# Changing a minibinder against phosphopantetheine adenylyltransferase

The target was phosphopantetheine adenylyltransferase from Clostridia.

Target sequence: MKVILPGSYDPITLGHLELIKRASSLYDEVFVTIFINPEKNYRFSLADRVKMISLATEELPNVVVDSSDGYVVDYMREKGIDKIIKGYRNAVDLEYERRQASFNLERGGYETELWRADDAFKDVSSTKARGYIASGENLEEILPEKVISFLNNH

Starting binder sequence: SEKERRKRRLMRMIEELLEELIEILERLERRERRRRRARRSSGSAGSEELARFWRQQELDDQEDIRELADLEEIIEPALEALEELA

Here is the predicted structure of the unmutated complex.
């Protein structure tokens, strides 16, 4: 079974990585795919976001890193992906993810499994990561070590 | 000094997040203007593709509202910390 964890990954965080590792242990192939919203300005270039995910997941042999500017369900059809996995940290996340799941089910008939984030990462977000990157503080609590190394050398 | 370095770090974080806040508010306003314009043209039966477009606009609003909540939770304590260093 092939699964997808879609998102902006601006940047990938320890919260994302925990979910990706979980999926990697349960499924044959895990697609970690950046979906682009043309109305948003992203902190990191697409190339850098792809690179950061690749570094964070390089020890997971069944993870495929990719990007798309289309709808998730159309990408899944193209790649033969069976199911969507999304994480949530709180009630606000859950409400948002339920709406996205309904849209994807309506368009393509694909189900979404909603996974509750580990309590260790319930306060981790890409938004907080971008703030801490700007200040240069406390990155070890939010970002994978190889992502921190990438940012320090770039 | 160490106090001055901490102030600069807090200021950089606050500046970054305020720029993101402004961008979010601009996106929300742009989408609202779109909806107002479309309502003035009401009476046009939407195609399936147009219905999917407006649904996606609604989902983009929800994502931005969620992001505002995250920003507020980070910015408020950072401003308090900056005030204590003043």

All structures and binding outcomes here were predicted by computer, and none was measured.

## Mutant 1: Glu63Leu

Glu63Leu was predicted to bind more weakly than the starting design, which served as the reference. On the binder's second helix, Glu63 had formed a salt bridge with target Lys40 and a hydrogen bond with target Tyr96. Leucine still lay against the tyrosine but could make neither polar interaction, which probably accounted for the loss. Glutamate was kept.

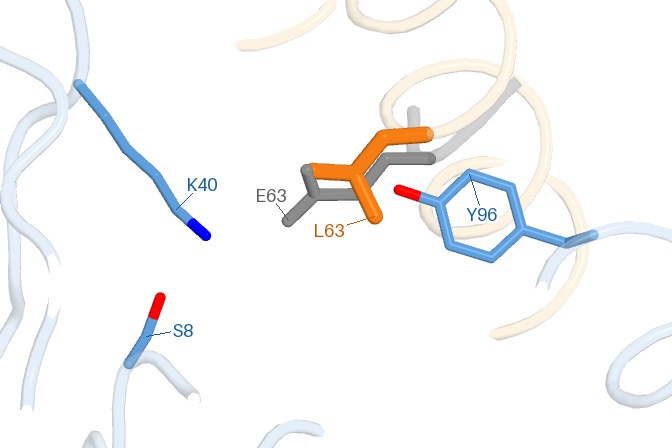
Glu63Leu beside target Lys40 and Tyr96, with the old side chain in gray, the new one in orange and target residues in blue. In every panel, a dashed line is a polar contact in that particular model; a bond that most other predictions lack is treated as absent in the text.

## Mutant 2: Arg52Phe

Predicted binding improved with Arg52Phe. The arginine, on the second helix, had rested against target Arg107, bringing positive charges together. Phenylalanine kept that contact and also reached target Phe103 and Glu106, while binder Glu49 gained a salt bridge to Arg107. The likely explanation was that a neutral ring relieved the repulsion and suited the neighbouring aromatic surface. This mutant became the reference.

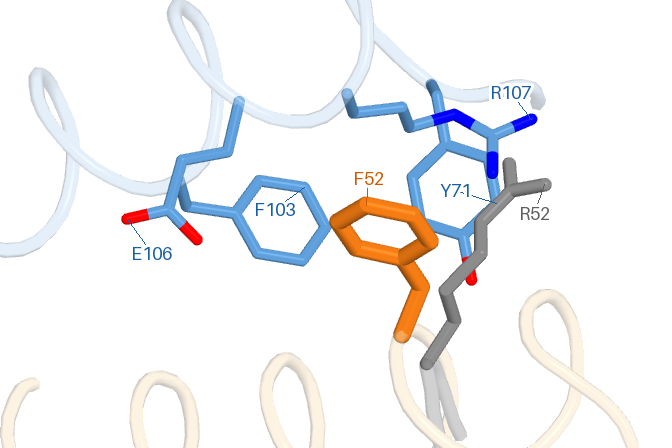
Arg52Phe with target Tyr71, Phe103, Glu106 and Arg107.

## Mutant 3: Arg27Lys

Arg27Lys gave a predicted loss and was dropped. On the first helix, Arg27 had lain along target Glu39 and Lys40, despite sharing the latter's charge. The new lysine only grazed them. Since the charge was conserved, the result suggested that arginine's longer reach and broad, flat guanidinium group mattered at this target loop.

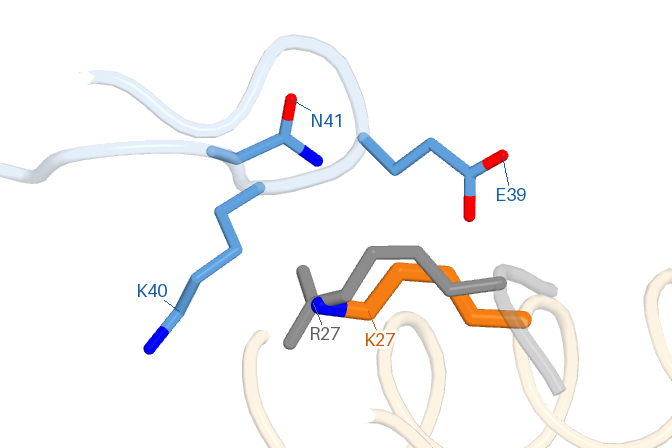
Arg27Lys near target Glu39, Lys40 and Asn41.

## Mutant 4: Leu17Asn, Gln56His and Gln62Met

Together, Leu17Asn, Gln56His and Gln62Met made a far poorer predicted binder, and the reference stood. On the first helix, Asn17 stayed against target Gly131 and added a hydrogen bond to its backbone, but nearby binder Met13 came away from target Gly131 and Ser135.

On the second helix, His56 retained contact with target Phe103 but not Tyr71. Met62 touched target Glu95 as well as Tyr96 and Arg99, giving up glutamine's hydrogen bond to Arg99. Disturbed nonpolar packing around Gly131 may have contributed, though no change was isolated.

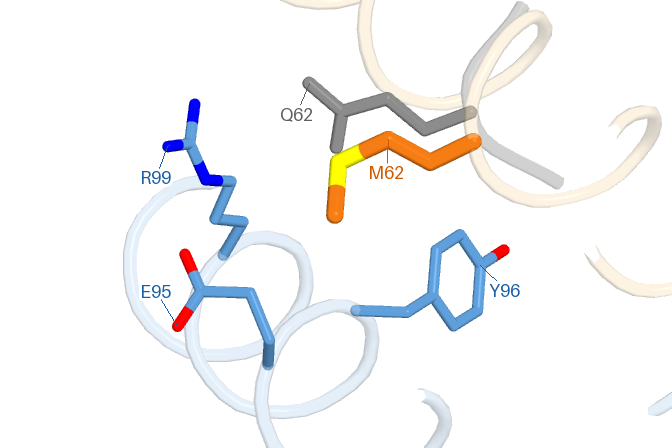
Gln62Met with target Glu95, Tyr96 and Arg99.

## Mutant 5: Arg66Met

Arg66Met left predicted binding essentially unchanged and was not adopted. Both side chains extended from the second helix to target Val92, Asp93 and Tyr96. Methionine gave up a salt bridge with Asp93, but also removed a positive charge from the vicinity of target Arg89. These effects may have cancelled, or the preserved packing may have been what counted.

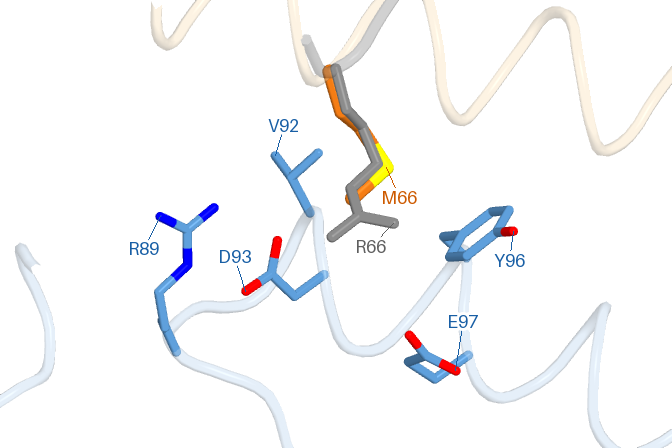
Arg66Met among target Arg89, Val92, Asp93 and Tyr96.

## Mutant 6: Leu17Asn, Arg34Gln and Gln56His

The combination of Leu17Asn, Arg34Gln and Gln56His was predicted to be very harmful and was discarded. Asn17 exchanged leucine's packing against target Gly131 for a backbone hydrogen bond. Gln34, also on the first helix, lost arginine's salt bridge to target Glu39, whereas His56 still met target Tyr71 and Phe103. Elsewhere, binder Glu67 lost its polar links to target Thr127 and Arg130.

Leu17Asn and Gln56His had now appeared together in two large predicted losses, which cast suspicion on the pair without separating their effects.

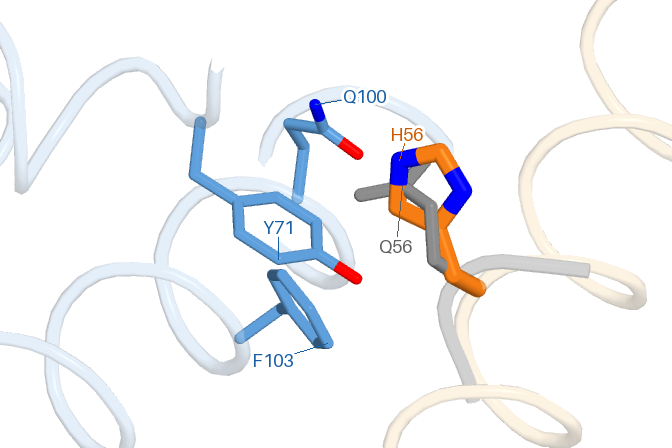
Gln56His beside target Tyr71, Gln100 and Phe103.

## Mutant 7: Arg30His, Arg31Tyr and Glu67Tyr

With Arg30His, Arg31Tyr and Glu67Tyr, predicted binding was greatly reduced. On the first helix, position 30 only brushed target Glu39 before and after, while Tyr31 replaced a salt bridge to Glu39 with glancing contacts. On the second helix, Tyr67 still touched target Thr127 but lost glutamate's hydrogen bond to it and the salt bridge to target Arg130. Removing complementary charges from both helices was a plausible cause, and none of the changes was kept.

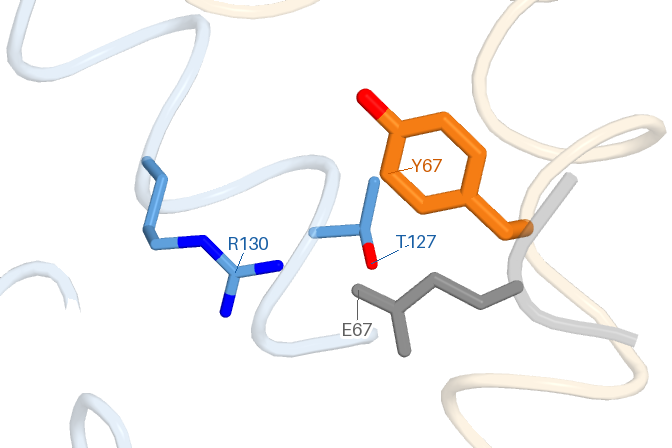
Glu67Tyr with target Thr127 and Arg130.

## Mutant 8: Arg27Tyr, Arg31Lys and Phe53Asn

The mutant carrying Arg27Tyr, Arg31Lys and Phe53Asn was predicted to bind more weakly and was set aside. Tyr27 preserved the packing against target Glu39 and Lys40 and added a hydrogen bond to target Asn37. Lys31, although still positive, did not maintain arginine's salt bridge to Glu39. Position 53, on the second helix, hardly reached target Tyr71 in either form. Lysine's shorter reach may have mattered, but the other changes could not be excluded.

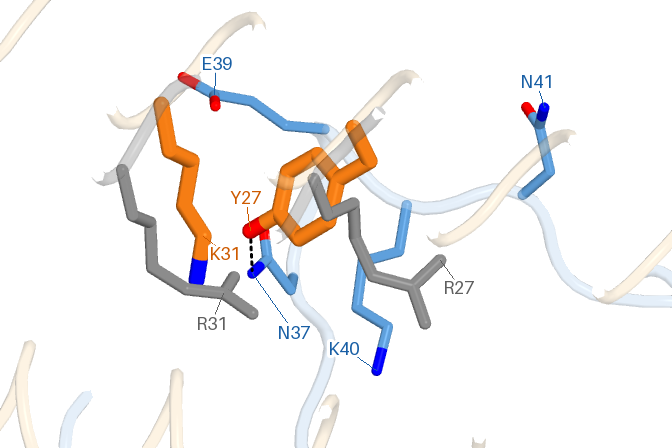
Arg27Tyr and Arg31Lys near target Asn37, Glu39, Lys40 and Asn41.

## Mutant 9: Arg12Met, Met13Tyr and Leu71Phe

A predicted loss followed from Arg12Met, Met13Tyr and Leu71Phe, so the reference remained. On the first helix, Met12 rested against target Ala134 without arginine's hydrogen bond to its backbone. Tyr13 kept contact with target Gly131 and exchanged Ser135 for Tyr132. Phe71, on the second helix, met target Thr127 as leucine had.

Binder Leu17 and Asp70 lost their packing against target Gly131 and Thr127, respectively. The larger rings may have displaced these neighbours, though the missing hydrogen bond was another candidate.

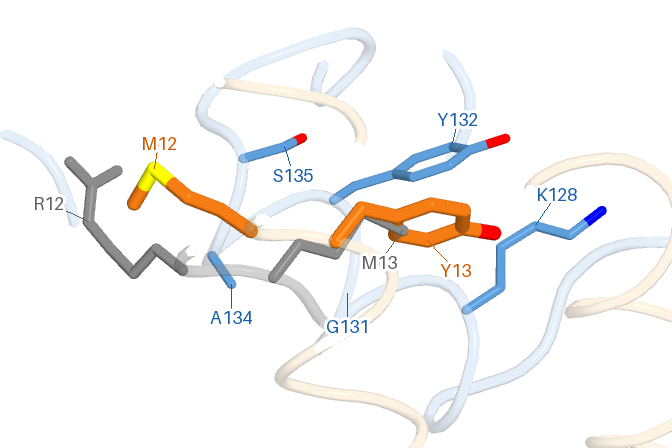
Met13Tyr and Arg12Met with target Gly131, Tyr132, Ala134 and Ser135.

## Mutant 10: Arg34Pro

Arg34Pro was predicted to be harmful and was rejected. Arginine had formed a salt bridge with target Glu39, whereas proline made no lasting contact, and binder Asp60 also lost its hydrogen bond to target Asn37. Proline lacks the amide hydrogen needed for helical hydrogen bonding, so the cost could have come from disturbing the first helix as well as from removing the charge.

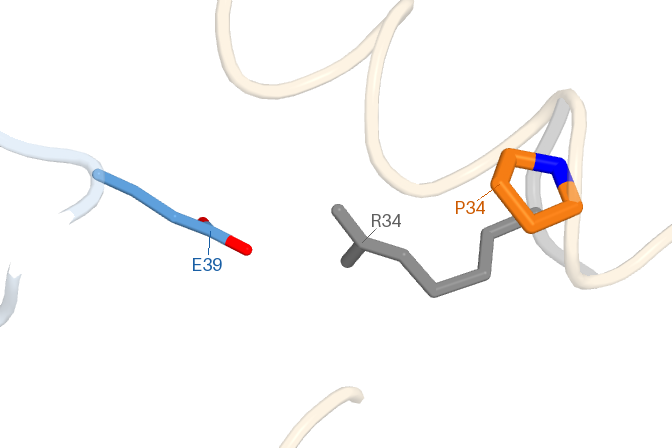
Arg34Pro and target Glu39.

## Mutant 11: Met13Phe, Asp70Glu and Ile74Leu

With Met13Phe, Asp70Glu and Ile74Leu, the binder was predicted to bind more tightly. Phe13 lay against target Gly131 and Tyr132, where methionine had met Gly131 and Ser135. On the second helix, Glu70 preserved the salt bridge to target Arg89 and traded packing against target Thr127 for a hydrogen bond to Ser125. Leu74 touched Thr127 in addition to target Lys128.

A flat ring may have suited the surface left open by glycine, and the longer acid may have reached its partners more easily, but the credit belonged to the set. All three changes joined Phe52 in the new reference.

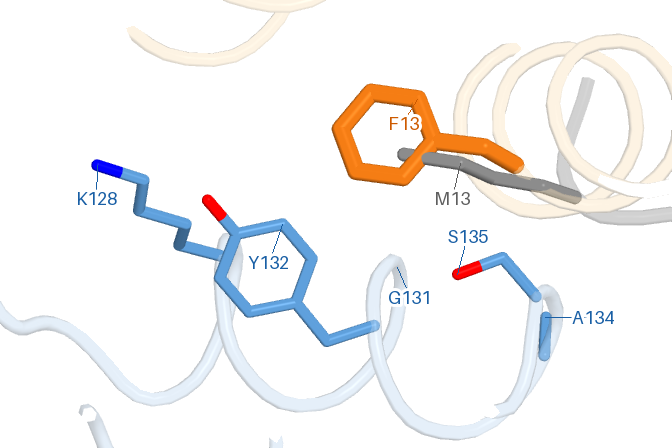
Met13Phe beside target Gly131, Tyr132 and Ser135.

## Mutant 12: Glu23Asp, Arg55Tyr and Gln57Phe

Glu23Asp, Arg55Tyr and Gln57Phe produced a poorer predicted binder and were not retained. Asp23, on the first helix, added a hydrogen bond to the existing contact with target Asn41. On the second helix, Tyr55 stayed against target Phe103 but swapped a salt bridge with target Glu106 for a hydrogen bond to the backbone of target Arg99. Phe57 lost glutamine's faint contact with target Glu39.

The salt bridge from binder Glu49 to target Arg107 also disappeared, so weaker charge pairing along this target helix was a possible cause.

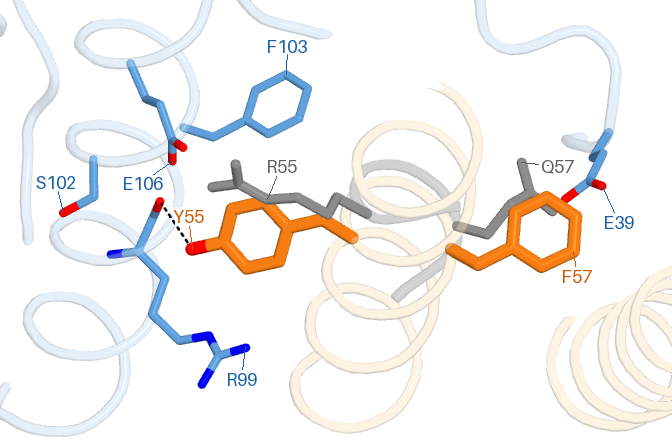
Arg55Tyr and Gln57Phe with target Glu39, Arg99, Phe103 and Glu106.

## Mutant 13: Arg9Leu

Arg9Leu was predicted to be harmless, but offered no clear gain and was not carried forward. Early in the first helix, leucine touched target Ser135 and Glu137 without arginine's salt bridge to the latter. Binder Arg5, about a helical turn away, took over that salt bridge and may have compensated.

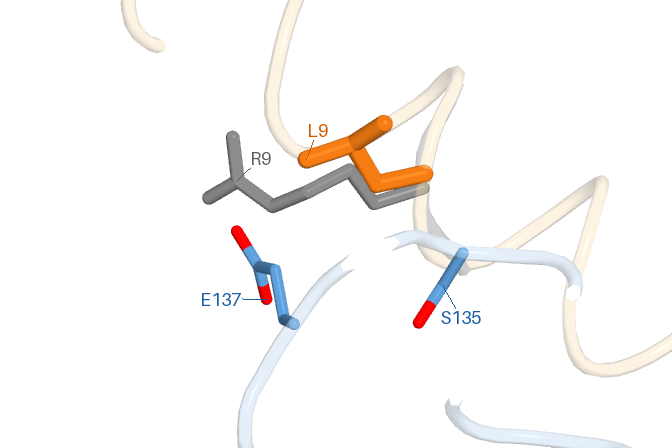
Arg9Leu near target Ser135 and Glu137.

## Mutant 14: Gln62Asp

Predicted binding was about the same after Gln62Asp, and glutamine stayed. It had rested against target Tyr96 and Arg99 and formed a hydrogen bond with Arg99. Aspartate kept the tyrosine contact and made a salt bridge with the arginine. The added attraction may have been offset by reduced packing and the cost of drawing a charge away from water.

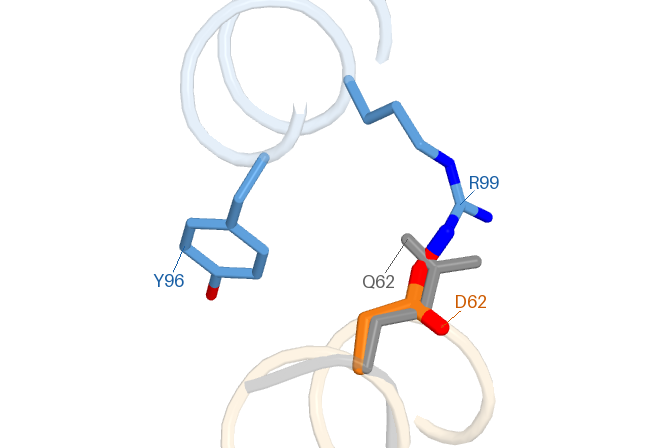
Gln62Asp with target Tyr96 and Arg99.

## Mutant 15: Glu16Trp, Glu23Ser and Glu63Leu

Glu16Trp, Glu23Ser and Glu63Leu reduced predicted binding and were dropped. On the first helix, Glu16 had touched target Ala134, and tryptophan spread further over target Thr127, Arg130 and Gly131. Binder Leu17 and Glu20 meanwhile lost their packing against Gly131 and Arg130, suggesting that the ring competed for occupied surface.

Ser23 scarcely reached target Asn41, and Leu63 kept the contact with target Tyr96. Glu63Leu had been a predicted loss alone, but in the present reference Glu63 lacked its earlier polar links, so its share was uncertain.

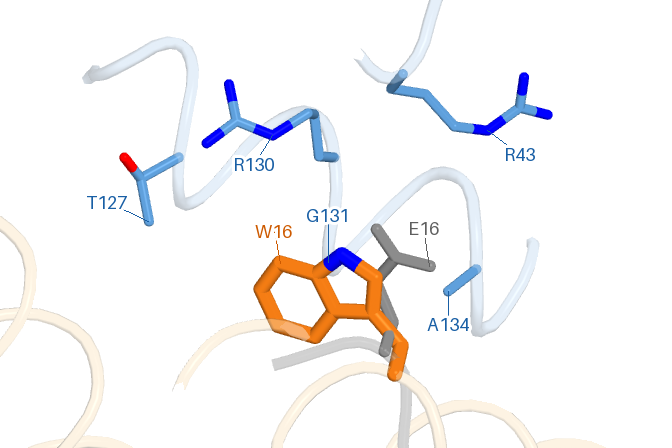
Glu16Trp among target Thr127, Arg130, Gly131 and Ala134.

## Mutant 16: Leu59Glu

Leu59Glu was a poorer predicted binder, so leucine was retained. From the second helix, it had nestled against target Arg99, Gln100 and Phe103. Glutamate kept the Phe103 contact and formed a salt bridge with Arg99 and a hydrogen bond with Gln100. These bonds apparently did not repay the loss of nonpolar packing. Arginine and glutamine have hydrocarbon stems, which can make a seemingly polar patch a good seat for leucine.

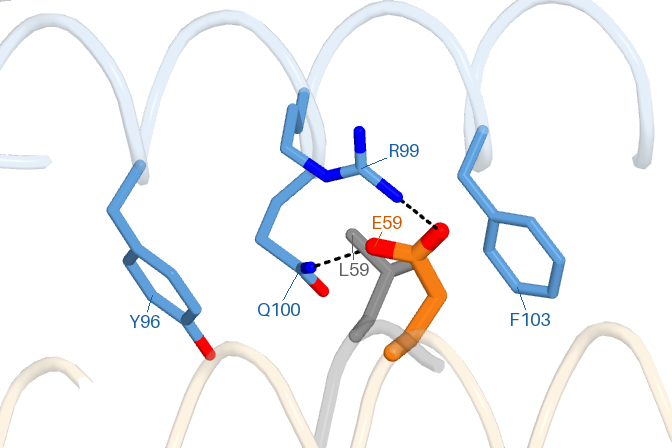
Leu59Glu beside target Arg99, Gln100 and Phe103.

## Mutant 17: Arg27Tyr, Phe52Ala and Asp60Glu

Combining Arg27Tyr, Phe52Ala and Asp60Glu was predicted to be harmful, and the reference held. Tyr27 again lay along target Glu39 and Lys40 and bonded to target Asn37, while Glu60, on the second helix, lost aspartate's hydrogen bond to Asn37. Ala52 only skimmed target Phe103 and no longer reached Glu106 or Arg107. A cost for removing this ring would fit the predicted gain from Arg52Phe, although it was not isolated here.

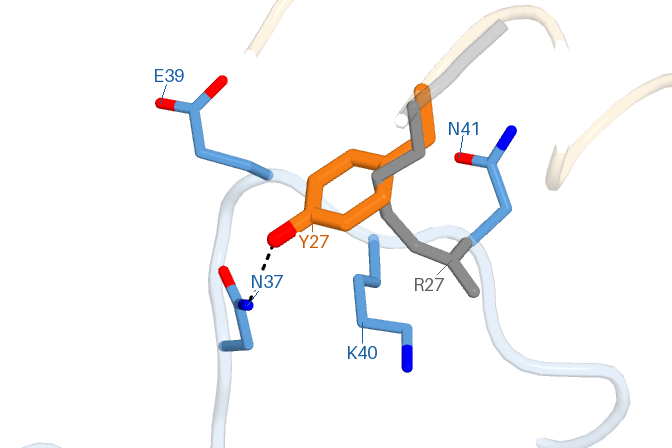
Arg27Tyr with target Asn37, Glu39, Lys40 and Asn41.

## Mutant 18: Glu23Asp

On its own, Glu23Asp left predicted binding practically unchanged and was not adopted. The shorter acid remained against target Asn41 and gained a hydrogen bond to it, perhaps merely replacing one made with water. This suggested that the predicted loss in mutant 12 had involved Arg55Tyr, Gln57Phe or both.

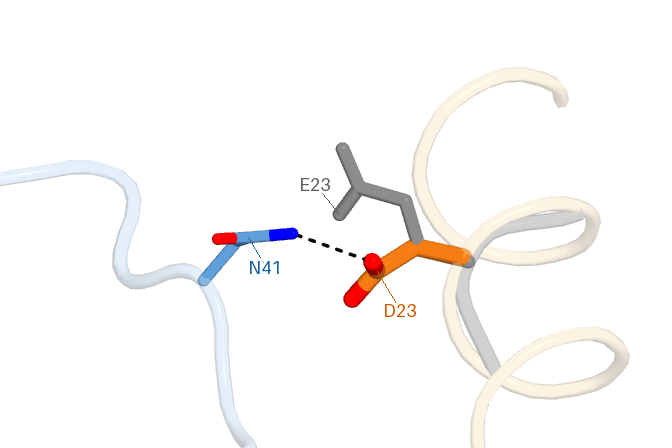
Glu23Asp beside target Asn41.

## Mutant 19: Arg55His, Leu59Tyr and Glu67Pro

Arg55His, Leu59Tyr and Glu67Pro brought a large predicted loss and were discarded. His55 kept contact with target Phe103 but lost the salt bridge to target Glu106. Tyr59 met target Gln100 and Phe103 but no longer Arg99. Pro67 gave up the hydrogen bond to target Thr127 and the salt bridge to target Arg130, and may also have distorted the second helix. The same links had vanished in mutants 6 and 7, which pointed to their importance without proving it.

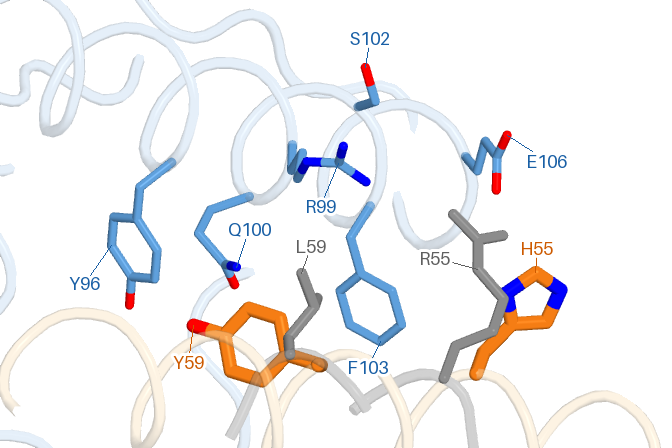
Leu59Tyr and Arg55His with target Arg99, Gln100, Phe103 and Glu106.

## The final design

The best design was mutant 11, which differed from the start by Met13Phe, Arg52Phe, Asp70Glu and Ile74Leu. It was a far better predicted binder than the starting design, and its interface was modelled with confidence.

Final binder sequence: SEKERRKRRLMRFIEELLEELIEILERLERRERRRRRARRSSGSAGSEELAFFWRQQELDDQEDIRELAELEELIEPALEALEELA

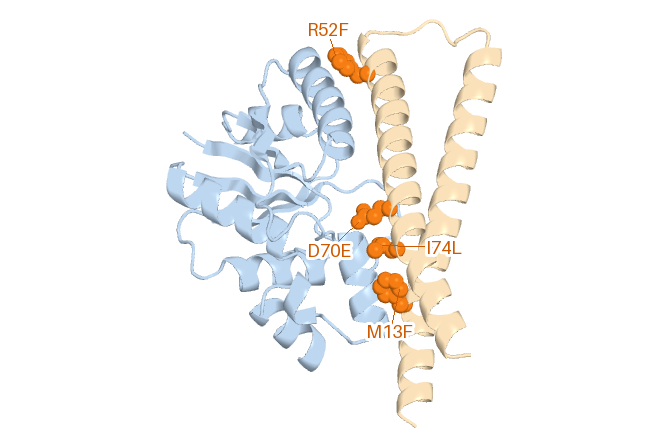
The whole final complex, with the target in pale blue, the binder in pale orange and the side chains that differ from the start as orange spheres.

## What this target wants from a binder

The predictions favored nonpolar side chains around target Phe103. The clearest evidence came from single changes: phenylalanine was preferred to arginine at binder position 52, beside target Arg107, and leucine to glutamate at 59. Along target Thr127 to Tyr132, the favored design placed binder Phe13, Leu17, Leu71 and Leu74, with Glu70 reaching target Arg89 and Ser125. Support for Phe13, Glu70 and Leu74 applied only to the group.

Around this packing, the predictions favored complementary charges. Binder arginines at 27, 31 and 34 faced target Glu39, binder Arg55 paired with target Glu106, and binder Glu67 linked target Thr127 and Arg130, though positions 31, 55 and 67 were only changed alongside others. Glutamate was also preferred to leucine at binder position 63. Positions 9, 23, 62 and 66 each tolerated a substitution.

The predictions argued against proline within the helices and against treating lysine as equivalent to arginine near target Glu39. Less directly, they disfavored asparagine at binder position 17 and bulky rings that displaced neighbouring contacts. An added hydrogen bond or salt bridge did not reliably improve predicted binding, especially when it came at the expense of existing packing.